Q: The target is a WXG100 family type VII secretion target from Clostridiaceae.

Target sequence: MSSRSEIRFNFRTAIKQAERLETSASQLKKLANTSLENSLDTLSGSWKGENASAYIKKGVILQKDIAATSEELNRVAADIRRIAKRIYDAEMEALRIASKRDY

Starting minibinder sequence: DRRELERRAEKAAIKGLARIFRTPRLLKKVKRLLRRLRSVDDDDDAMDIIEEILEYLAKIIKTVEKLIKLLKELASIIEALSRISS

A model of the two together, with the target as the first chain:
């Protein structure tokens, strides 16, 4: 069985997973910058004392870590797309050459 | 109860931090595998690397999906706390 067919099929799956990674990164960034940020801001304005400070501090750390991870997810997805396209293009060129040689 | 909501909020934040901490480790493994894939010249070795990449991507996506649920829970609890505090 041709491993080239398996490689092309797996790259379609890789592109699909890169898309899911990008969607997940967008959802994380949106939650961090809107829902979580707004909730933390509201709580800091209405909540006093050391207990509020402790929860807000943990939430701010989480917000920052989520934002950084979201950008890294997008960078990895871009790398997957770039390499998958190079390998797909190489496979299609090899198939084109092989079909010419059959004559 | 406010104390119960505070306990749930802290627990959700700790679980969220644990999950977000794991994600960069998984991403590093994928990036290393992508670099190896660029230099491989054997189709069977390339297939093994691609399968390993897809396996790690599935783990990353599952981890991120669970994290998204935790963030929605945390935001909801914090909003409830702000209503009690006002």
């Amino acid at each position: 069985m041709s491993s080239r067919s398996e490689i092309r099929f797996n790259f379609r799956t890789a592109i699909k997973q890169a898309e899911r990674l990008e969607t997940s990164a967008s959802q994380l960034k949106k939650l961090a910058n809107t829902s979580l940020e707004n909730s933390l801001d509201t709580l800091s304005g209405s909540w006093k004392g050391e207990n509020a400070s402790a929860y807000i501090k943990k939430g701010v750390i989480l917000q920052k870590d989520i934002a950084a991870t979201s950008e890294e997810l997008n960078r990895v997805a871009a790398d997957i797309r770039r390499i998958a396209k190079r390998i797909y293009d190489a496979e299609m060129e090899a198939l084109r050459i092989a079909s010419k040689r059959d004559y | 109860d406010r104390r119960e909501l505070e306990r749930r909020a802290e627990k959700a934040a700790i679980k969220g931090l644990a999950r977000i901490f794991r994600t960069p480790r998984l991403l590093k493994k994928v990036k290393r595998l992508l670099r190896r894939l660029r230099s491989v010249d054997d189709d069977d070795d390339a297939m093994d690397i691609i399968e390993e990449i897809l396996e790690y991507l599935a783990k990353i996506i599952k981890t991120v999906e669970k994290l998204i649920k935790l963030l929605k829970e945390l935001a909801s609890i914090i909003e409830a706390l702000s209503r009690i505090s006002s």

A: Every structure and outcome here is a model's prediction, not a measurement.

Q: What does I60->K do to the binder?

A: The variant ranks lower than the start. Binder I60 only grazes target L21 and L73, yet with lysine there the model finds no reliable pose. A positive charge may be unwelcome beside those leucines.

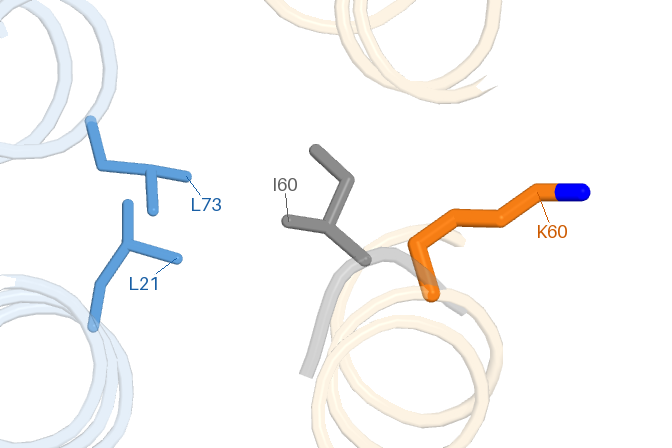
I60->K overlaid on the earlier pose, with the old side chain gray, the new one orange and target L21 and L73 blue. Each close-up shows one of several predicted models, with close polar atoms joined by dashes; a bond that most other predictions lack is treated as absent in the text.

Q: How does L37->K + D44->P fare?

A: It is strongly disfavored by the calculation. Binder L37 rests against target I83 and I87, D44 has no stable partner, and the variant cannot be placed with confidence. Lysine may spoil a nonpolar contact, or proline may disturb the binder's second helix.

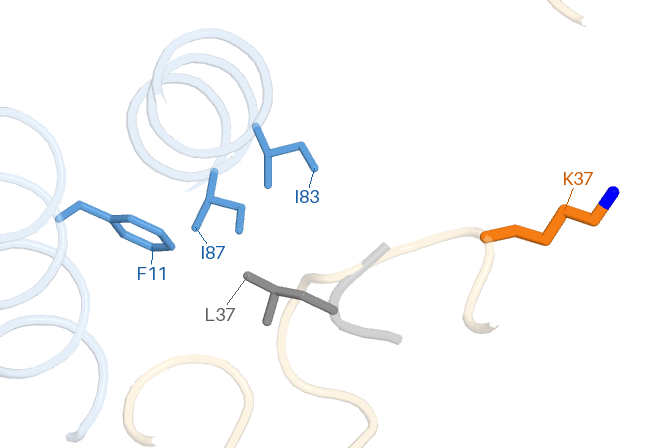
L37->K overlaid on the earlier pose, beside target F11, I83 and I87.

Q: And R2->Y + K31->L + S85->V?

A: Computed binding goes down. Originally, binder R2 lies against target W47, S85 meets target S46, and K31 touches target V76 while forming a salt bridge with E72. Leucine cannot keep that bridge, but the new pose is uncertain and no single edit can be blamed.

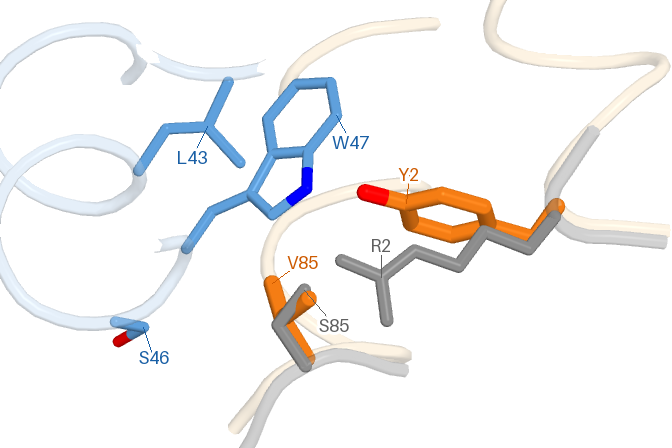
S85->V and R2->Y, with target L43, S46 and W47.

Q: What about L17->K + D44->Q + I60->E?

A: It ranks about level, so the start remains the running best. Binder L17 packs against target I61 and L62, whereas lysine just brushes L62. Binder Q44 stays free, and E60 settles against target L73. Position 60 can evidently hold a charge, at least a negative one in this combination.

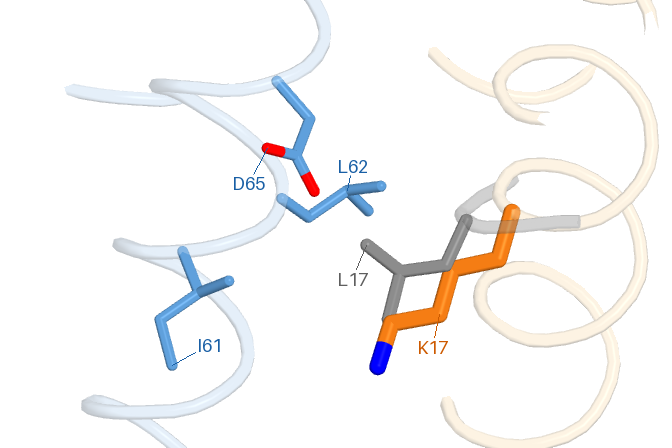
L17->K, with target I61, L62 and D65.

Q: What happens with M47->R?

A: The modelled interface improves, and this becomes the running best. Methionine leans on target I7 and N10. Arginine instead forms a hydrogen bond to target S3 and a salt bridge with E6, while binder D44 also bonds to S3. A long, positive side chain seems to suit these polar groups near the target's N-terminus.

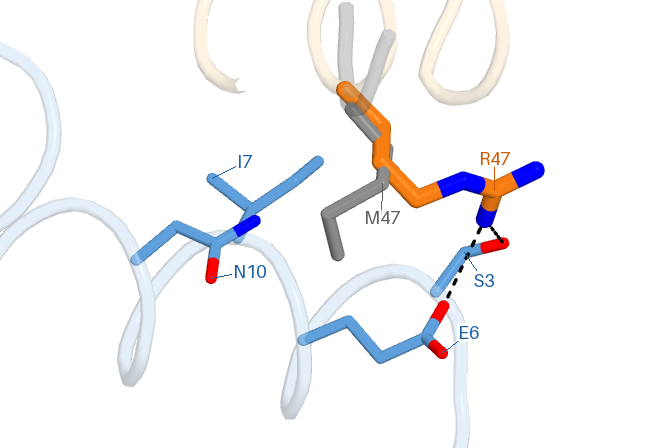
M47->R, with target S3, E6, I7 and N10.

Q: How does E51->H + I61->T + E65->L compare?

A: It is inferior by the score. Binder I61 covers target Q17, R20 and L21, while the smaller threonine hardly reaches L21. Binder L65 gives up the salt bridge to target R20, and position 51 remains marginal. The looser hold around R20 is a plausible cause.

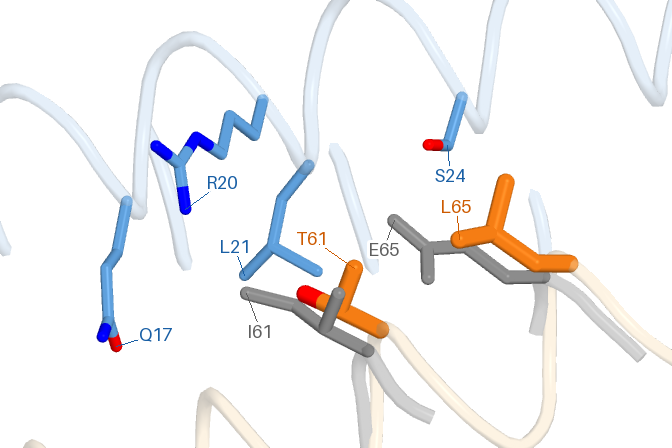
I61->T and E65->L, with target Q17, R20, L21 and S24.

Q: And I20->L + D43->E + I78->A?

A: This one ranks lower. Binder L20 keeps target D65, I66 and T69 and adds L62, and binder E43 preserves the salt bridge to target R4. Alanine at 78 still meets target S39 and L43 but loses Y55. That lost packing may matter, though the edit is not isolated.

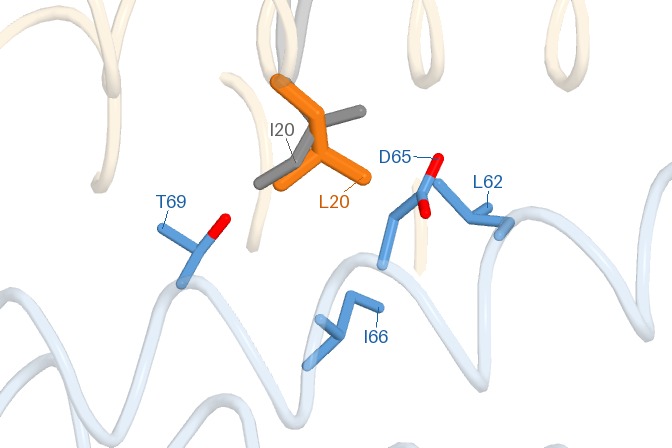
I20->L, with target L62, D65, I66 and T69.

Q: What does L57->V do?

A: Computed binding goes down sharply. Leucine reaches target Q17 and I80, whereas valine meets only L21. Shorter and branched closer to the backbone, valine probably cannot fill the same space. Distant contacts shift too, bringing binder R47 near the like charge of target R8.

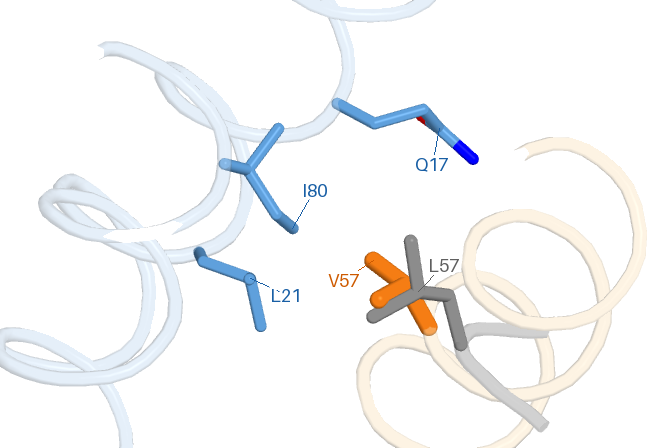
L57->V, with target Q17, L21 and I80.

Q: What about L54->F?

A: It ranks far lower. Binder L54 fits against target N10, T13 and A14, and with phenylalanine no dependable pose emerges. The larger, rigid ring may fit poorly against this stretch of helix.

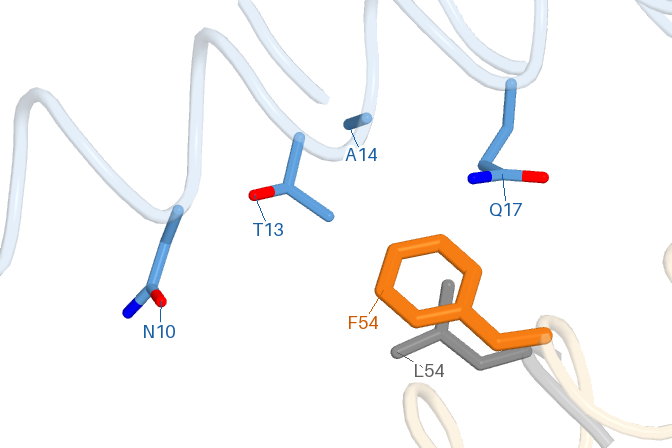
L54->F, with target N10, T13, A14 and Q17.

Q: And L74->Y?

A: The calculation heavily disfavors it. Binder L74 contacts target Y55, and tyrosine leaves the binder's placement unresolved. Its bulk or its hydroxyl may be hard to accommodate, but there are no new contacts to confirm that.

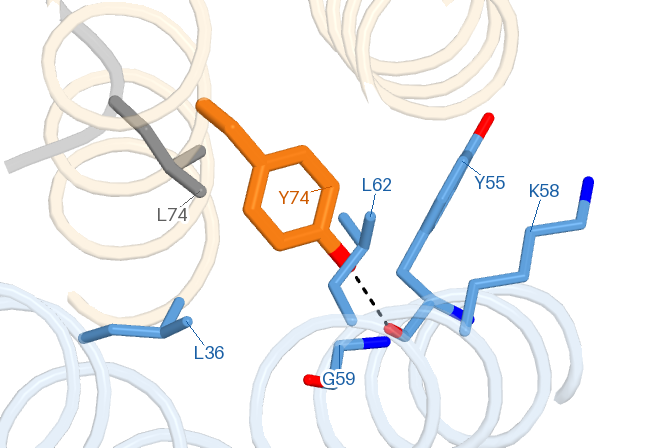
L74->Y, with target L36, Y55, K58, G59 and L62.

Q: How does I50->W + L71->F fare?

A: It is far inferior by the score. Binder I50 nestles against target I7, N10 and F11, and binder L71 against target L31, L62 and I66. With both enlarged, the model settles on no convincing arrangement, perhaps because of crowding at either site.

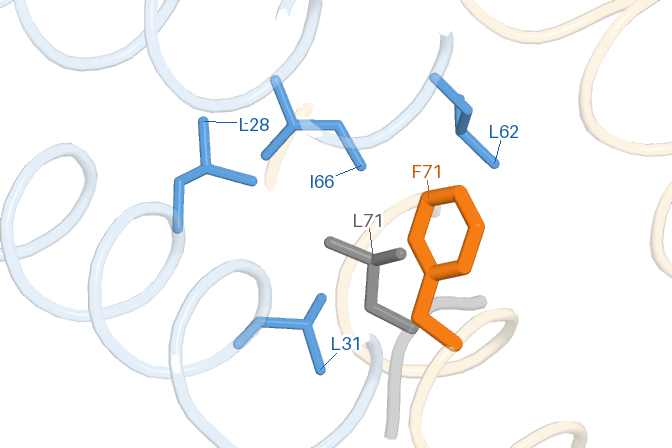
L71->F, with target L28, L31, L62 and I66.

Q: What comes of L17->K + L54->F?

A: The modelled interface deteriorates. At binder position 17, lysine loses leucine's contacts with target K58, I61 and L62. Binder F54 keeps target T13 and A14 but drops N10. The setback is smaller than with L54->F alone, which the contacts do not explain.

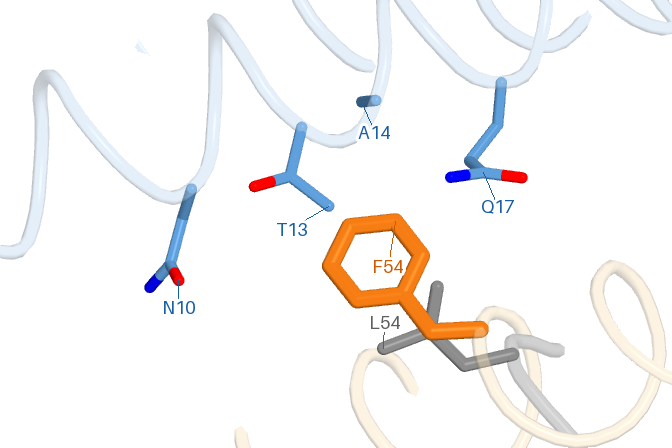
L54->F in this variant, with target N10, T13, A14 and Q17.

Q: And A13->I + G16->A?

A: Computed binding goes up, and both edits join R47 in the running best. Binder position 13 moves from target Y55 to K58, while binder E10 and I14 take up Y55. Alanine at 16 packs against target L62, which glycine only skims. Added nonpolar surface and alanine's preference for helices may outweigh the lost salt bridge between binder E10 and target K58, though each edit's share is unknown.

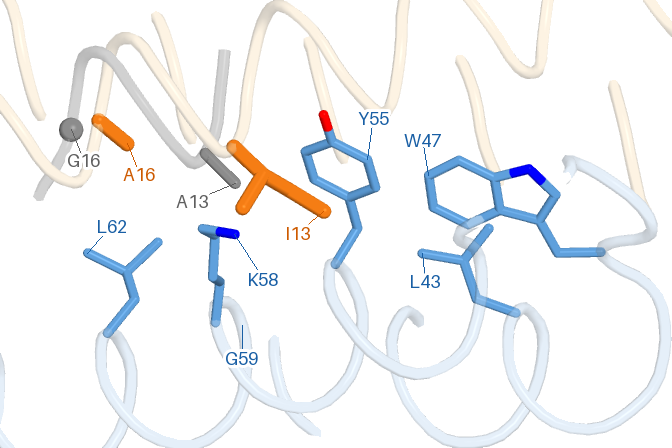
A13->I and G16->A, with target residues including Y55, K58 and L62.

Q: What about I20->K + V64->W?

A: The variant ranks much lower. Binder I20 spans target L62, D65, I66 and T69, while lysine keeps only D65, forming a salt bridge. Binder W64 spreads beyond target L28 to S24, A25, T69, S70 and L73, but contacts with target V76 and I83 are lost elsewhere. The ring may wedge the helices apart, or the lost packing at 20 may dominate.

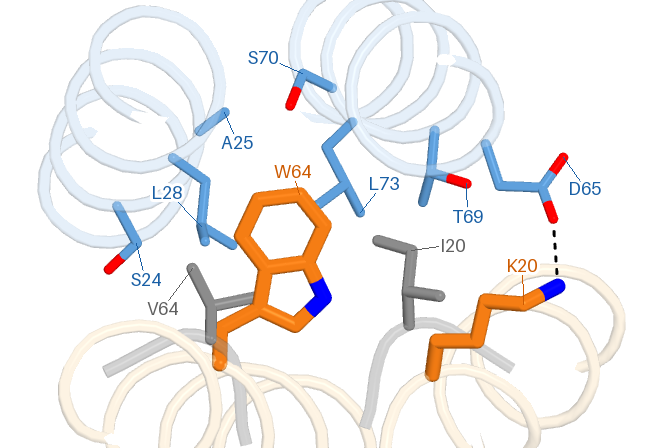
V64->W and I20->K, with target S24, A25, L28, D65, T69, S70 and L73.

Q: How does E6->K + I20->Q + I68->M compare?

A: It is superior by the score and becomes the running best. Binder Q20 still lies against target L62, D65 and I66, and adds hydrogen bonds to T69 and the backbone of D65. Binder K6 stays on target W47, and M68 keeps target Q27, L28 and L31 while losing S24. Glutamine's mix of packing and hydrogen bonding is a plausible reason, but the credit belongs to the three edits together.

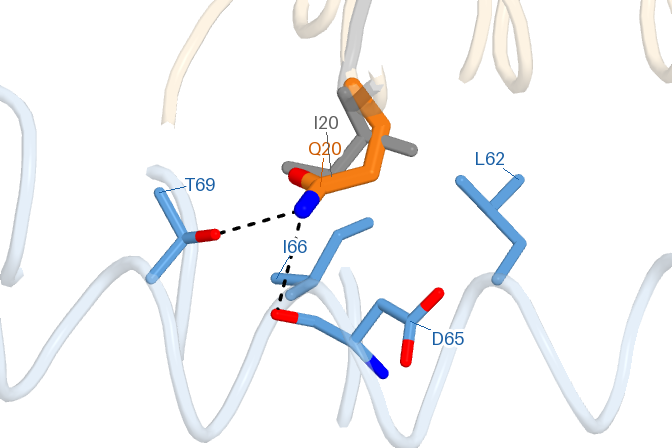
I20->Q, with target L62, D65, I66 and T69.

Q: And L34->I + L37->A + I50->L?

A: Computed binding is essentially unchanged, so the running best stands. Binder I34 and A37 both keep target I83, and A37 adds a backbone hydrogen bond to target R86. Position 50 moves from target I7, N10 and F11 to I83, A84 and I87, while binder D43 switches its salt bridge from target R4 to R86. Gains and losses appear to cancel.

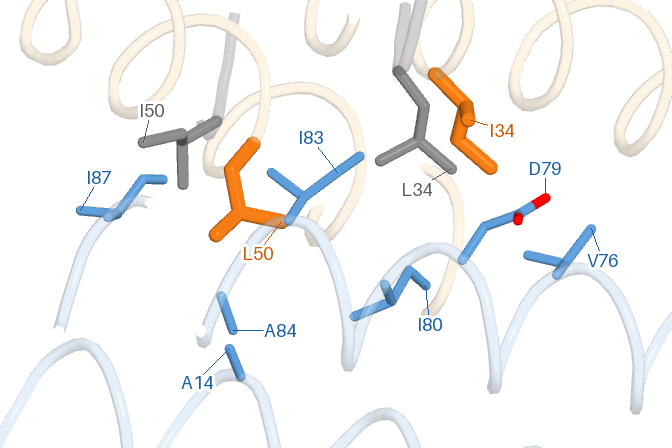
I50->L and L34->I, with target A14, V76, D79, I80, I83, A84 and I87.

Q: Which design is best overall?

A: The one carrying E6->K + A13->I + G16->A + I20->Q + M47->R + I68->M. It ranks far higher than the start, and its interface is predicted with confidence.

Final sequence: DRRELKRRAEKAIIKALARQFRTPRLLKKVKRLLRRLRSVDDDDDARDIIEEILEYLAKIIKTVEKLMKLLKELASIIEALSRISS

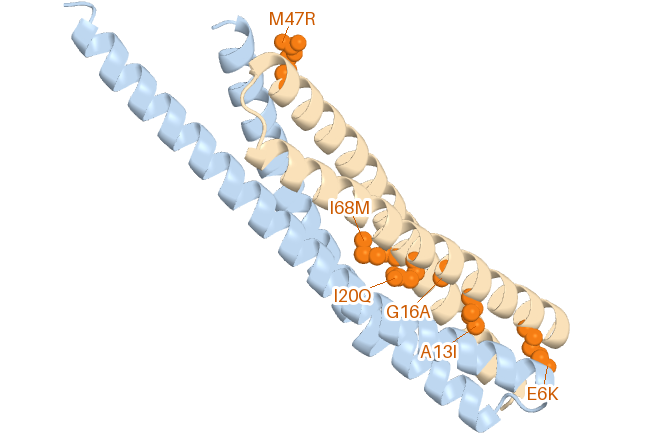
The final complex, with the target pale blue, the binder pale orange and side chains that differ from the start as orange spheres.

Q: What does this target want from a binder?

A: The predictions favor a long, mostly aliphatic face across both binder helices. Single edits make the clearest case for leucine at 54, against target N10, T13 and A14; at 57, against target Q17 and I80; and at 74, near target Y55. Binder L27, L34, L37, I50, I61 and I78 extend that face. Modestly larger nonpolar residues at 13 and 16, facing target K58 and L62, are favored as a pair.

Polar side chains are favored where they find partners: arginine at 47 for target S3 and E6 and, on evidence from combined edits, glutamine at 20 for target D65 and T69. The best design also keeps salt bridges from binder K31, D43 and E65 to target E72, R4 and R20, respectively.

The calculation disfavors phenylalanine at binder position 54, tyrosine at 74, valine at 57 and lysine at 60. Less directly, it argues against large aromatics at 50, 64 and 71, smaller residues at 61 and 78, and lysine at 20 or 37. Across this interface, the predictions favor side chains that fit closely over those that simply touch more of the target.